User: How does a nanobody grip a largely helical surface where greasy side chains sit among charged ones? The target is the Caudovirales tail fiber assembly protein from Pseudomonas.

Target sequence: MKYFARLEGGYVVERLDVDELPPFHESLRWVECEEDVQVGWYQSDASAPLVAPVISLSERGAAERQWRDIEISRVRWLCERHRDEVDLGLATTLSVEQFRELLIHVQALRDWPQSQVFPASEQRPVAPSWLAGAAQ

Starting nanobody: QVQLQESGGGLVQAGGSLRLSCAASGSVTSILLMGWYRQAPGKQRELVAHSFTGEDPYYADSVKGRFTISRDNAKNTVYLQMNSLKPEDTAVYYCNAAIQVAPGRYTEYWGQGTQVTVSS

A model of the two together, with the target as the first chain:
Amino acid sequence: MKYFARLEGGYVVERLDVDELPPFHESLRWVECEEDVQVGWYQSDASAPLVAPVISLSERGAAERQWRDIEISRVRWLCERHRDEVDLGLATTLSVEQFRELLIHVQALRDWPQSQVFPASEQRPVAPSWLAGAAQ
Amino acid sequence: QVQLQESGGGLVQAGGSLRLSCAASGSVTSILLMGWYRQAPGKQRELVAHSFTGEDPYYADSVKGRFTISRDNAKNTVYLQMNSLKPEDTAVYYCNAAIQVAPGRYTEYWGQGTQVTVSS
């Protein structure tokens, strides 16, 4: 069993695991590769190794902002429900302490793109422990 | 490092007024929230009021209409104006703040407390 990758512009666009490469059209570039190489992997030139994609700092920053926006949306509805319950004179689902913790967390999420460790995902603002769904 | 220092406690007759102050000092960057808790003997600490940036002040039901929280951001100071004091307001009052230690990270700090005693 050998492993082959088809390249376009230095990117892996197709994989084939066979004993012998079929006689494909000569314009197609097939190279033998390691078993772990995946579609989307890249080489900088024909002699360089195929490596997993490295997203740029700009792209990583955009992904972290998207994560932050989604997390804010998840938390904000809890804040809105609490405010509505208070306005209607209903028993609140969250304690005032939990609501206070949510407000602090929302602001930490808003600040995240300004952090010196941004966009390192492992350094994200930590949700209150009772908000298990914040990390989902 | 940040420290909170309360002042303004003391003994007052029922119906009287006191004004508590709490100043944050040290490496203070951005204060998101300042507030007051109190603890009477044999009771659990309770939130009295807080001032959260961009929100209306919160007050416990037991103090609404009698207590007013305000902040002086230039001095990193929060105040609690306590009017129409009742004996049940007797407690140690603690200042609390959530202060930015880095963008995306807030830490809570506590003062040492100031005694308020309301005599009947």
């Amino acid at each position: 069993m050998k492993y082959f990758a088809r390249l376009e512009g230095g990117y892996v666009v197709e994989r084939l695991d066979v004993d012998e490469l079929p006689p494909f059209h000569e314009s197609l570039r097939w190279v033998e590769c390691e078993e772990d190489v995946q579609v989307g992997w890249y080489q900088s030139d024909a002699s360089a190794p195929l490596v997993a994609p490295v997203i740029s700092l700009s792209e990583r920053g955009a992904a972290e902002r998207q994560w932050r926006d989604i997390e804010i949306s998840r938390v904000r509805w809890l804040c809105e429900r609490h405010r509505d319950e208070v306005d209607l004179g209903l028993a609140t689902t969250l304690s005032v302490e939990q609501f206070r913790e949510l407000l602090i967390h929302v602001q930490a999420l808003r600040d995240w793109p300004q952090s010196q460790v941004f966009p390192a995902s492992e350094q994200r603002p930590v949700a209150p422990s009772w908000l298990a769904g914040a990390a989902q | 490092q940040v420290q909170l220092q309360e002042s303004g406690g003391g003994l007052v007759q029922a119906g009287g007024s006191l004004r508590l102050s709490c100043a944050a000092s040290g490496s203070v960057t951005s204060i998101l929230l300042m507030g007051w808790y109190r603890q009477a003997p044999g009771k659990q600490r309770e939130l009295v009021a807080h001032s959260f940036t961009g929100e209306d002040p919160y007050y416990a039901d037991s103090v609404k209409g009698r207590f007013t929280i305000s902040r002086d951001n230039a001095k990193n100071t929060v105040y609690l104006q306590m009017n129409s004091l009742k004996p049940e307001d007797t407690a140690v009052y603690y200042c609390n703040a959530a202060i930015q230690v880095a963008p995306g990270r807030y830490t809570e700090y506590w003062g040492q407390g100031t005694q308020v005693t309301v005599s009947s």

Reply: It has to cover the nonpolar patches while giving nearby charges partners that make up for displaced water. Here the target presents Val96, Leu103 and Ile104 among Arg83, Glu97, Arg100 and Asp111. All structures and binding effects described here are computed, and none is measured. Numbering runs sequentially along each chain, with no antibody scheme.

User: What does Gln100Arg/Ala102Arg do in the binder's CDR3?

Reply: The pair is predicted to improve binding and becomes the running best. Binder Gln100 hydrogen-bonds to target Asp111, whereas arginine forms a salt bridge there and a hydrogen bond to target Gln114. Binder Ala102 has no steady contact, but its replacement hydrogen-bonds to target Ser115, and binder Pro103 now rests against Asp111. Pairing opposite charges plausibly helps, though this round cannot divide the credit between the edits.

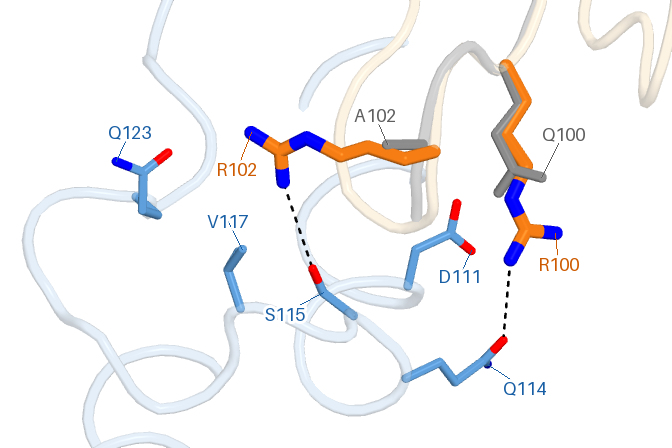
Gln100Arg/Ala102Arg near target Asp111, Gln114 and Ser115, with old side chains in gray, new ones in orange and target residues in blue. The close-ups each come from a single predicted structure, whose polar contacts are dashed; the text counts only contacts that most of the models share.

User: And Glu108Asp, further along CDR3?

Reply: It comes out ahead in the prediction and is carried forward. Both acids form a salt bridge with the target's Arg100, so the contacts alone do not explain the gain. Aspartate is a methylene shorter and may hold the charge in place with less flexibility to give up.

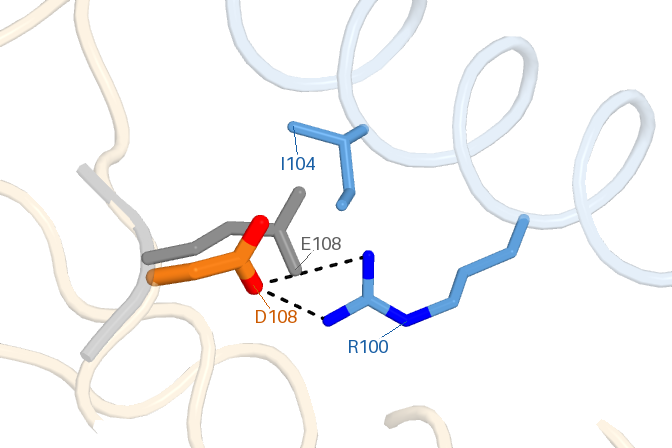
Glu108Asp beside target Arg100 and Ile104.

User: How does Asn96Arg/Gly104Leu fare, both in CDR3?

Reply: It underperforms badly in silico. In the running best, binder Asn96 hydrogen-bonds to target Arg100, and binder Gly104 just grazes target Ala108, Asp111, Trp112 and Pro125. The variant has no reliable docked structure. Arginine could repel the target's arginine, and leucine could crowd the loop, but neither effect is isolated.

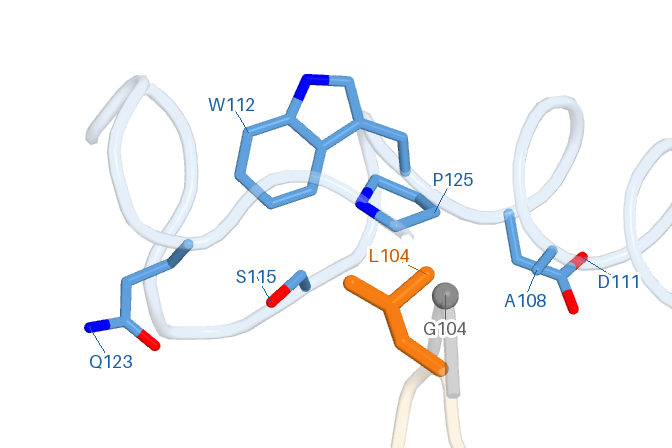
Gly104Leu among target Ala108, Asp111, Trp112 and Pro125.

User: What about Tyr106Arg in the same loop?

Reply: Predicted binding is much weaker. Binder Tyr106 lies across target Ile104, Gln107, Ala108 and Asp111, and hydrogen-bonds to that aspartate. With arginine, the nanobody cannot be placed with confidence. Although arginine could in principle pair with Asp111, a flexible, charged chain is probably a poor substitute for a flat ring against this helix.

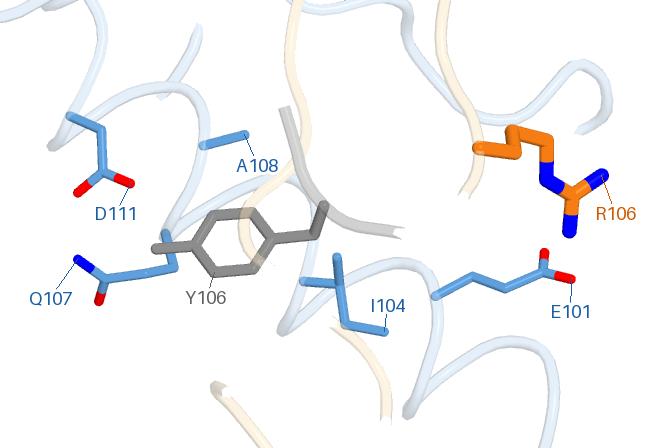
Tyr106Arg laid onto the earlier design's pose, near target Ile104, Gln107, Ala108 and Asp111.

User: What happens with Phe52Arg/Tyr106Phe, in CDR2 and CDR3?

Reply: The pair is predicted to destabilize the complex substantially. Binder Phe52 covers target Leu103 and Ile104. Arginine gives that up and, while hydrogen-bonding to target Gln107, sits near the like charges of target Arg83 and Arg110. Binder Phe106 keeps most of tyrosine's packing but loses Asp111, which bonds to the binder's Gly104 backbone instead. Binder Glu55 and Pro103 also lose some packing. Repulsion and the missing hydroxyl may both contribute.

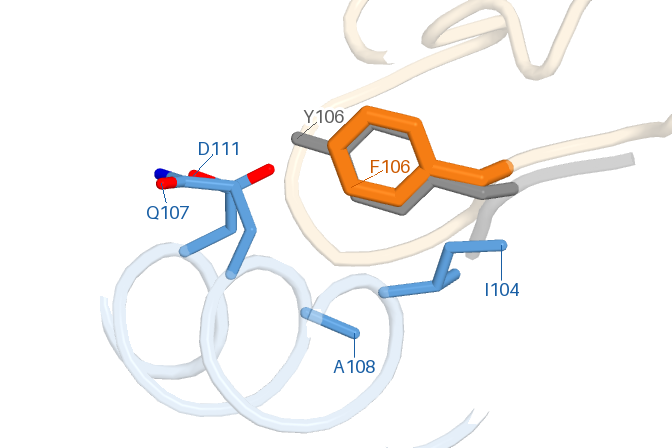
Tyr106Phe against target Ile104, Gln107, Ala108 and Asp111.

User: How does Gly104Tyr do on its own?

Reply: It falls far behind in the prediction. Glycine only brushes the target around Ala108 and Trp112, and tyrosine yields no trustworthy pose. Light contact need not mean there is room to fill: the loop may pass too close for a ring, or need a backbone bend that glycine adopts most easily.

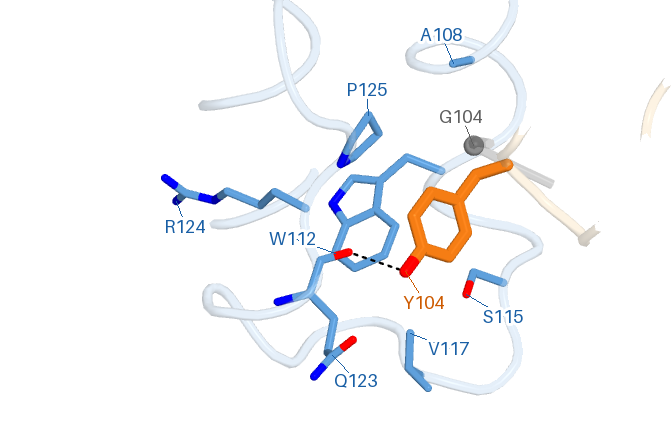
Gly104Tyr near target Ala108, Trp112, Ser115 and Pro125.

User: What is the effect of Phe52His/Arg102Ala?

Reply: It is predicted to impair binding. Binder His52 still touches target Leu103 but loses Ile104, and a smaller, more polar ring likely suits that patch less well. In the running best, binder Arg102 only skims target Ser115, Val117 and Gln123, while alanine skims Asp111. Hydrogen bonds appear from binder Arg100 to target Gln114 and from the binder's Gly104 backbone to Asp111, but binder Pro103 leaves Asp111. Either edit could be responsible.

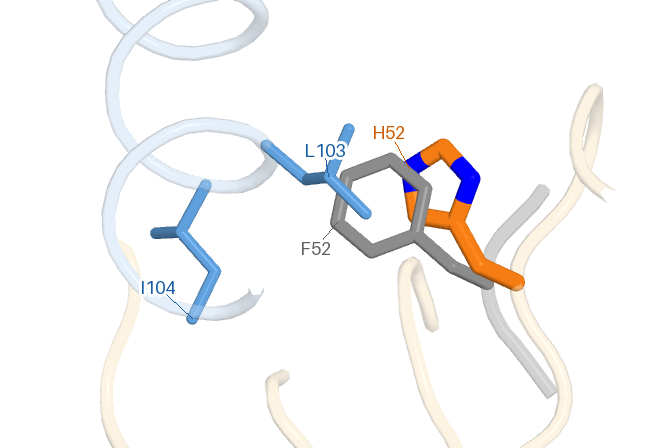
Phe52His beside target Leu103 and Ile104.

User: And Tyr106Trp?

Reply: It underperforms in silico by a wide margin. Tryptophan keeps the hydrogen bond to target Asp111 and the packing on Ile104, Gln107 and Ala108, and the binder's Gly104 backbone gains a bond to Asp111. However, neither the new ring nor binder Pro103 packs against that aspartate. Further away, binder Phe52 loses target Ile104 and binder Glu55 loses target Leu103. The larger ring seems to disturb the fit across the interface.

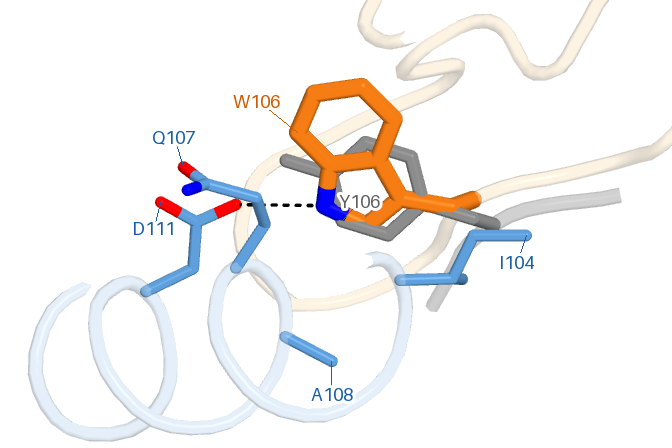
Tyr106Trp against target Ile104, Gln107, Ala108 and Asp111.

User: What comes of Asn96Asp/Gly104Asp?

Reply: Predicted binding is far weaker. Locally the edits look attractive: binder Asp96 turns a hydrogen bond with target Arg100 into a salt bridge, and binder Asp104 meets target Trp112 and hydrogen-bonds to Ser115. Yet binder Tyr106 loses its packing on target Ala108 and Asp111, and binder Pro103 slips off Asp111. A side chain at binder position 104 may displace the loop, consistent with the leucine and tyrosine variants, though Asp96 could share the blame.

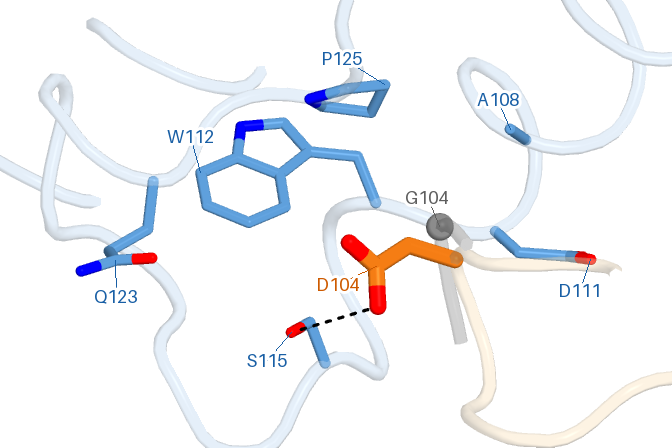
Gly104Asp among target Ala108, Asp111, Trp112 and Ser115.

User: How about Asp108Ala?

Reply: This edit is predicted to impair binding severely. Binder Asp108 forms a salt bridge with target Arg100, whereas alanine has no lasting contact. A hydrogen bond from binder Arg102 to target Ser115 appears but does not compensate. The likely cost is leaving the target's arginine in the interface without its counter-charge.

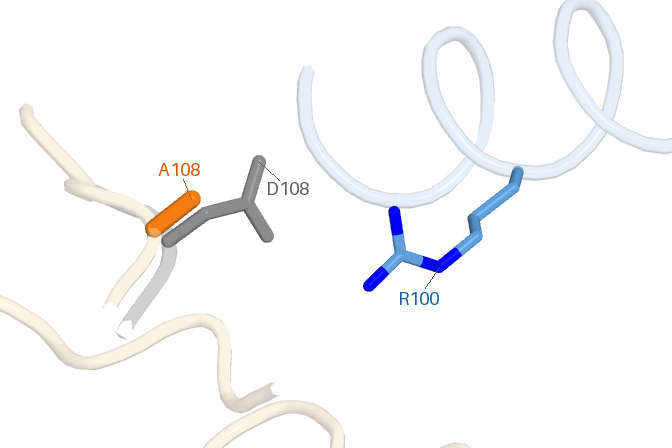
Asp108Ala facing target Arg100.

User: What does Arg100Ser do in the binder?

Reply: It comes out far behind in the prediction. The salt bridge to target Asp111 disappears, serine finds no steady partner, and the nanobody shifts. Binder Tyr37 trades target Glu97 for target Arg100, and binder Leu33 loses that arginine. Binder Glu55 and the Thr53 backbone pick up target Arg76 and Arg110, respectively. The bridge to Asp111 appears to help fix the whole orientation.

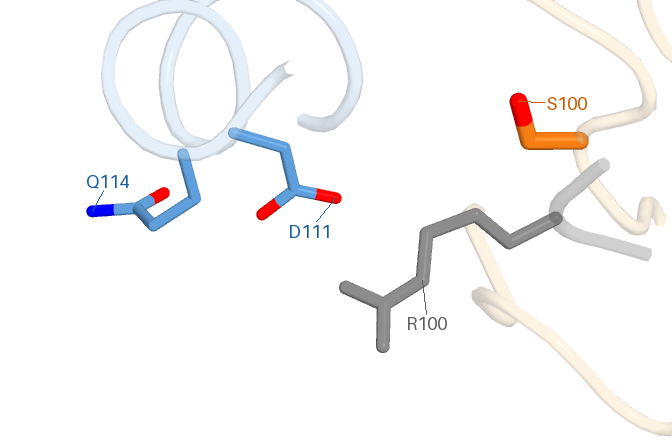
Arg100Ser near target Asp111 and Gln114.

User: And Arg102Gly?

Reply: It is predicted to destabilize the complex greatly. Binder Arg102 has only glancing contact with target Ser115, Val117 and Gln123, yet the glycine variant has no dependable pose. Those contacts do not explain so large an effect. Since designs with alanine here still dock, glycine may make the loop too flexible.

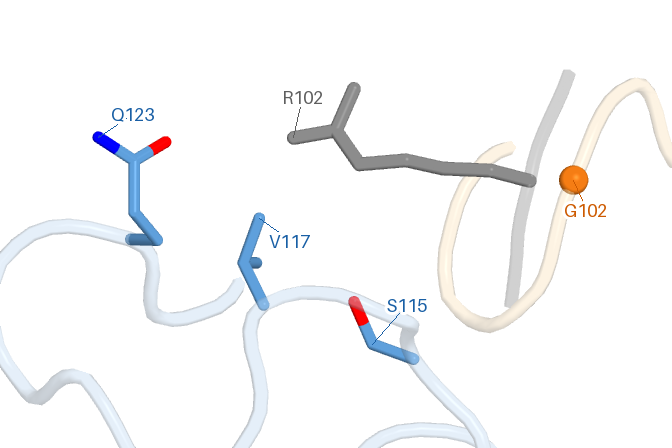
Arg102Gly near target Ser115, Val117 and Gln123.

User: How does Leu33Gln fare, over in CDR1?

Reply: It outperforms the running best in silico and takes its place. Binder Leu33 simply leans on target Arg100. Glutamine keeps that contact and adds a hydrogen bond to the same residue. An arginine has both a hydrocarbon stem and polar groups, and glutamine probably suits it by offering packing and a polar partner together.

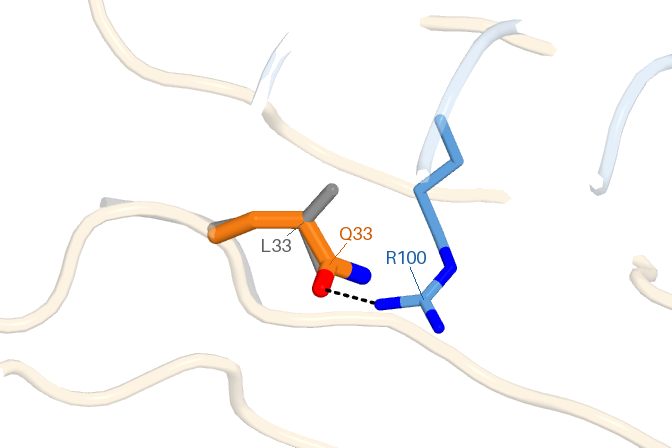
Leu33Gln beside target Arg100.

User: What about Asn96Pro?

Reply: Predicted binding is weaker. In the current running best, binder Asn96 only grazes target Arg100. Proline makes no steady contact, and binder His50 also loses its packing on that arginine. Proline lacks a backbone NH and restricts the chain, so it may distort the base of CDR3 and unsettle the residues nearby.

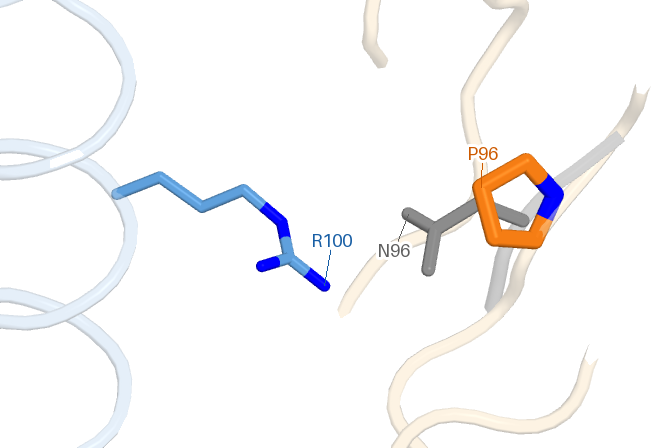
Asn96Pro near target Arg100.

User: How does Phe52His/Tyr106Phe compare?

Reply: It comes out behind in the prediction. Binder His52 keeps target Leu103 but loses Ile104, and binder Phe106 loses both its packing and its hydrogen bond with target Asp111. Binder Gln33 gains contact with target Ile104 and a bond to the target's Arg100 backbone, while the binder's Gly104 backbone bonds to Asp111, but these do not make up the difference. The setback is smaller than with Phe52Arg/Tyr106Phe, suggesting that arginine is the more disruptive residue at 52, although Gln33 is present only in this round's variant.

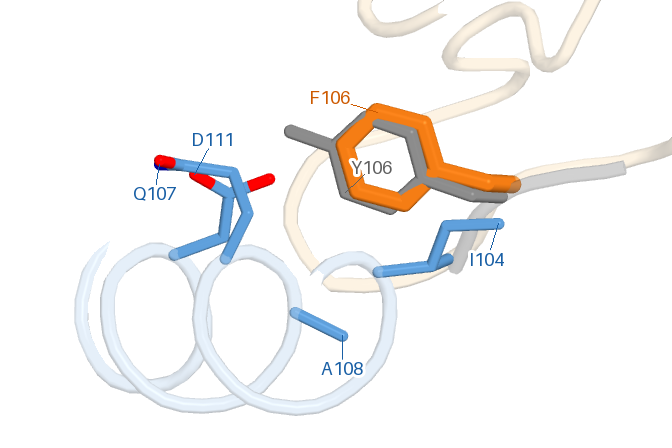
Tyr106Phe beside target Ile104, Gln107, Ala108 and Asp111.

User: What happens with Tyr106Glu?

Reply: It underperforms heavily in silico. Tyrosine's ring packing and its hydrogen bond to target Asp111 give way to a model with no credible docking. Glutamate would bring negative charge close to that aspartate, but arginine is also poorly tolerated here, so losing the ring is the likelier common cause.

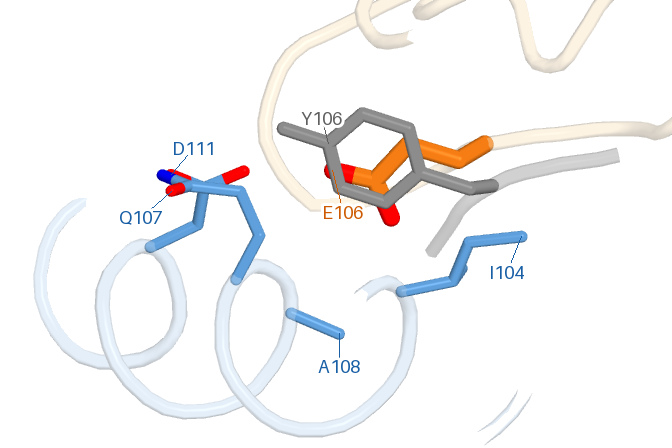
Tyr106Glu laid onto the earlier design's pose, near target Ile104, Gln107, Ala108 and Asp111.

User: And Ala98Phe/Tyr106Arg, both in CDR3?

Reply: The pair is predicted to impair binding sharply. Binder Ala98 and Tyr106 both sit against target Ile104 in the running best, and the variant's placement is too uncertain to give contacts. Phenylalanine might crowd a spot that fits a methyl group. However, Tyr106Arg alone already has this effect, so the round says little about position 98.

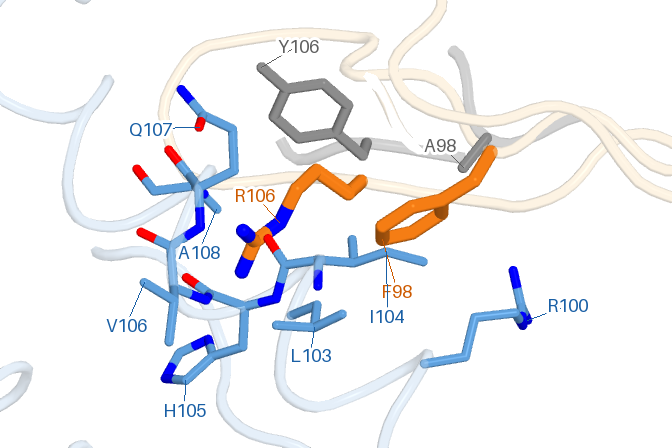
Ala98Phe/Tyr106Arg laid onto the earlier design's pose, near target Leu103, Ile104, Gln107 and Ala108.

User: Which design is best overall?

Reply: The one carrying Leu33Gln/Gln100Arg/Ala102Arg/Glu108Asp. Its predicted binding is much stronger than the starting nanobody's, and its interface is modelled with confidence.

Final nanobody: QVQLQESGGGLVQAGGSLRLSCAASGSVTSILQMGWYRQAPGKQRELVAHSFTGEDPYYADSVKGRFTISRDNAKNTVYLQMNSLKPEDTAVYYCNAAIRVRPGRYTDYWGQGTQVTVSS

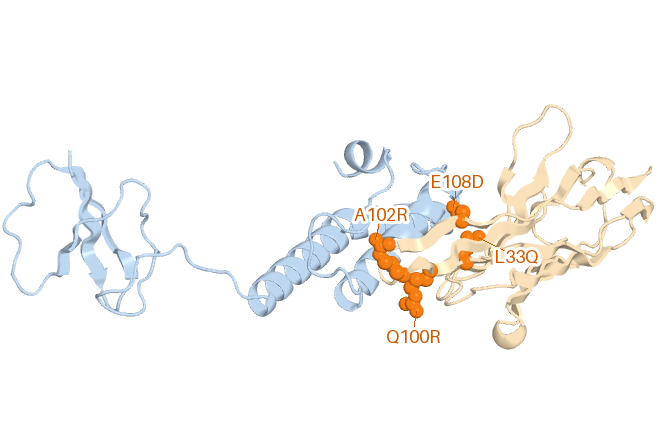
The whole final complex, with the target in pale blue, the binder in pale orange and side chains that differ from the start as orange spheres.

User: So what does this target want from a binder?

Reply: The predictions favor well-matched partners for two of its charges. Target Arg100 is best served by a short acid at binder 108 and glutamine at 33, with binder Tyr37 and His50 alongside. Target Asp111 is best served by arginine at binder 100 and by Tyr106, whose ring also covers target Ile104, Gln107 and Ala108.

Around these, the favored design keeps nonpolar cover: binder Phe52 on target Leu103 and Ile104, with binder Leu32 and Ala98 also on Ile104. Binder Leu47 and Tyr58 on target Val96, Tyr37 on target Glu97 and Glu55 on target Arg83 complete the interface, though no edit tests them.

The predictions also favor preserving CDR3's shape, with glycine at binder 104 and neither glycine at 102 nor proline at 96. They argue against removing either CDR3 salt bridge, putting a charge or a larger ring at 106 and, more tentatively, placing a polar or positive residue at 52. A new contact tends to pay off only when the surrounding fit survives.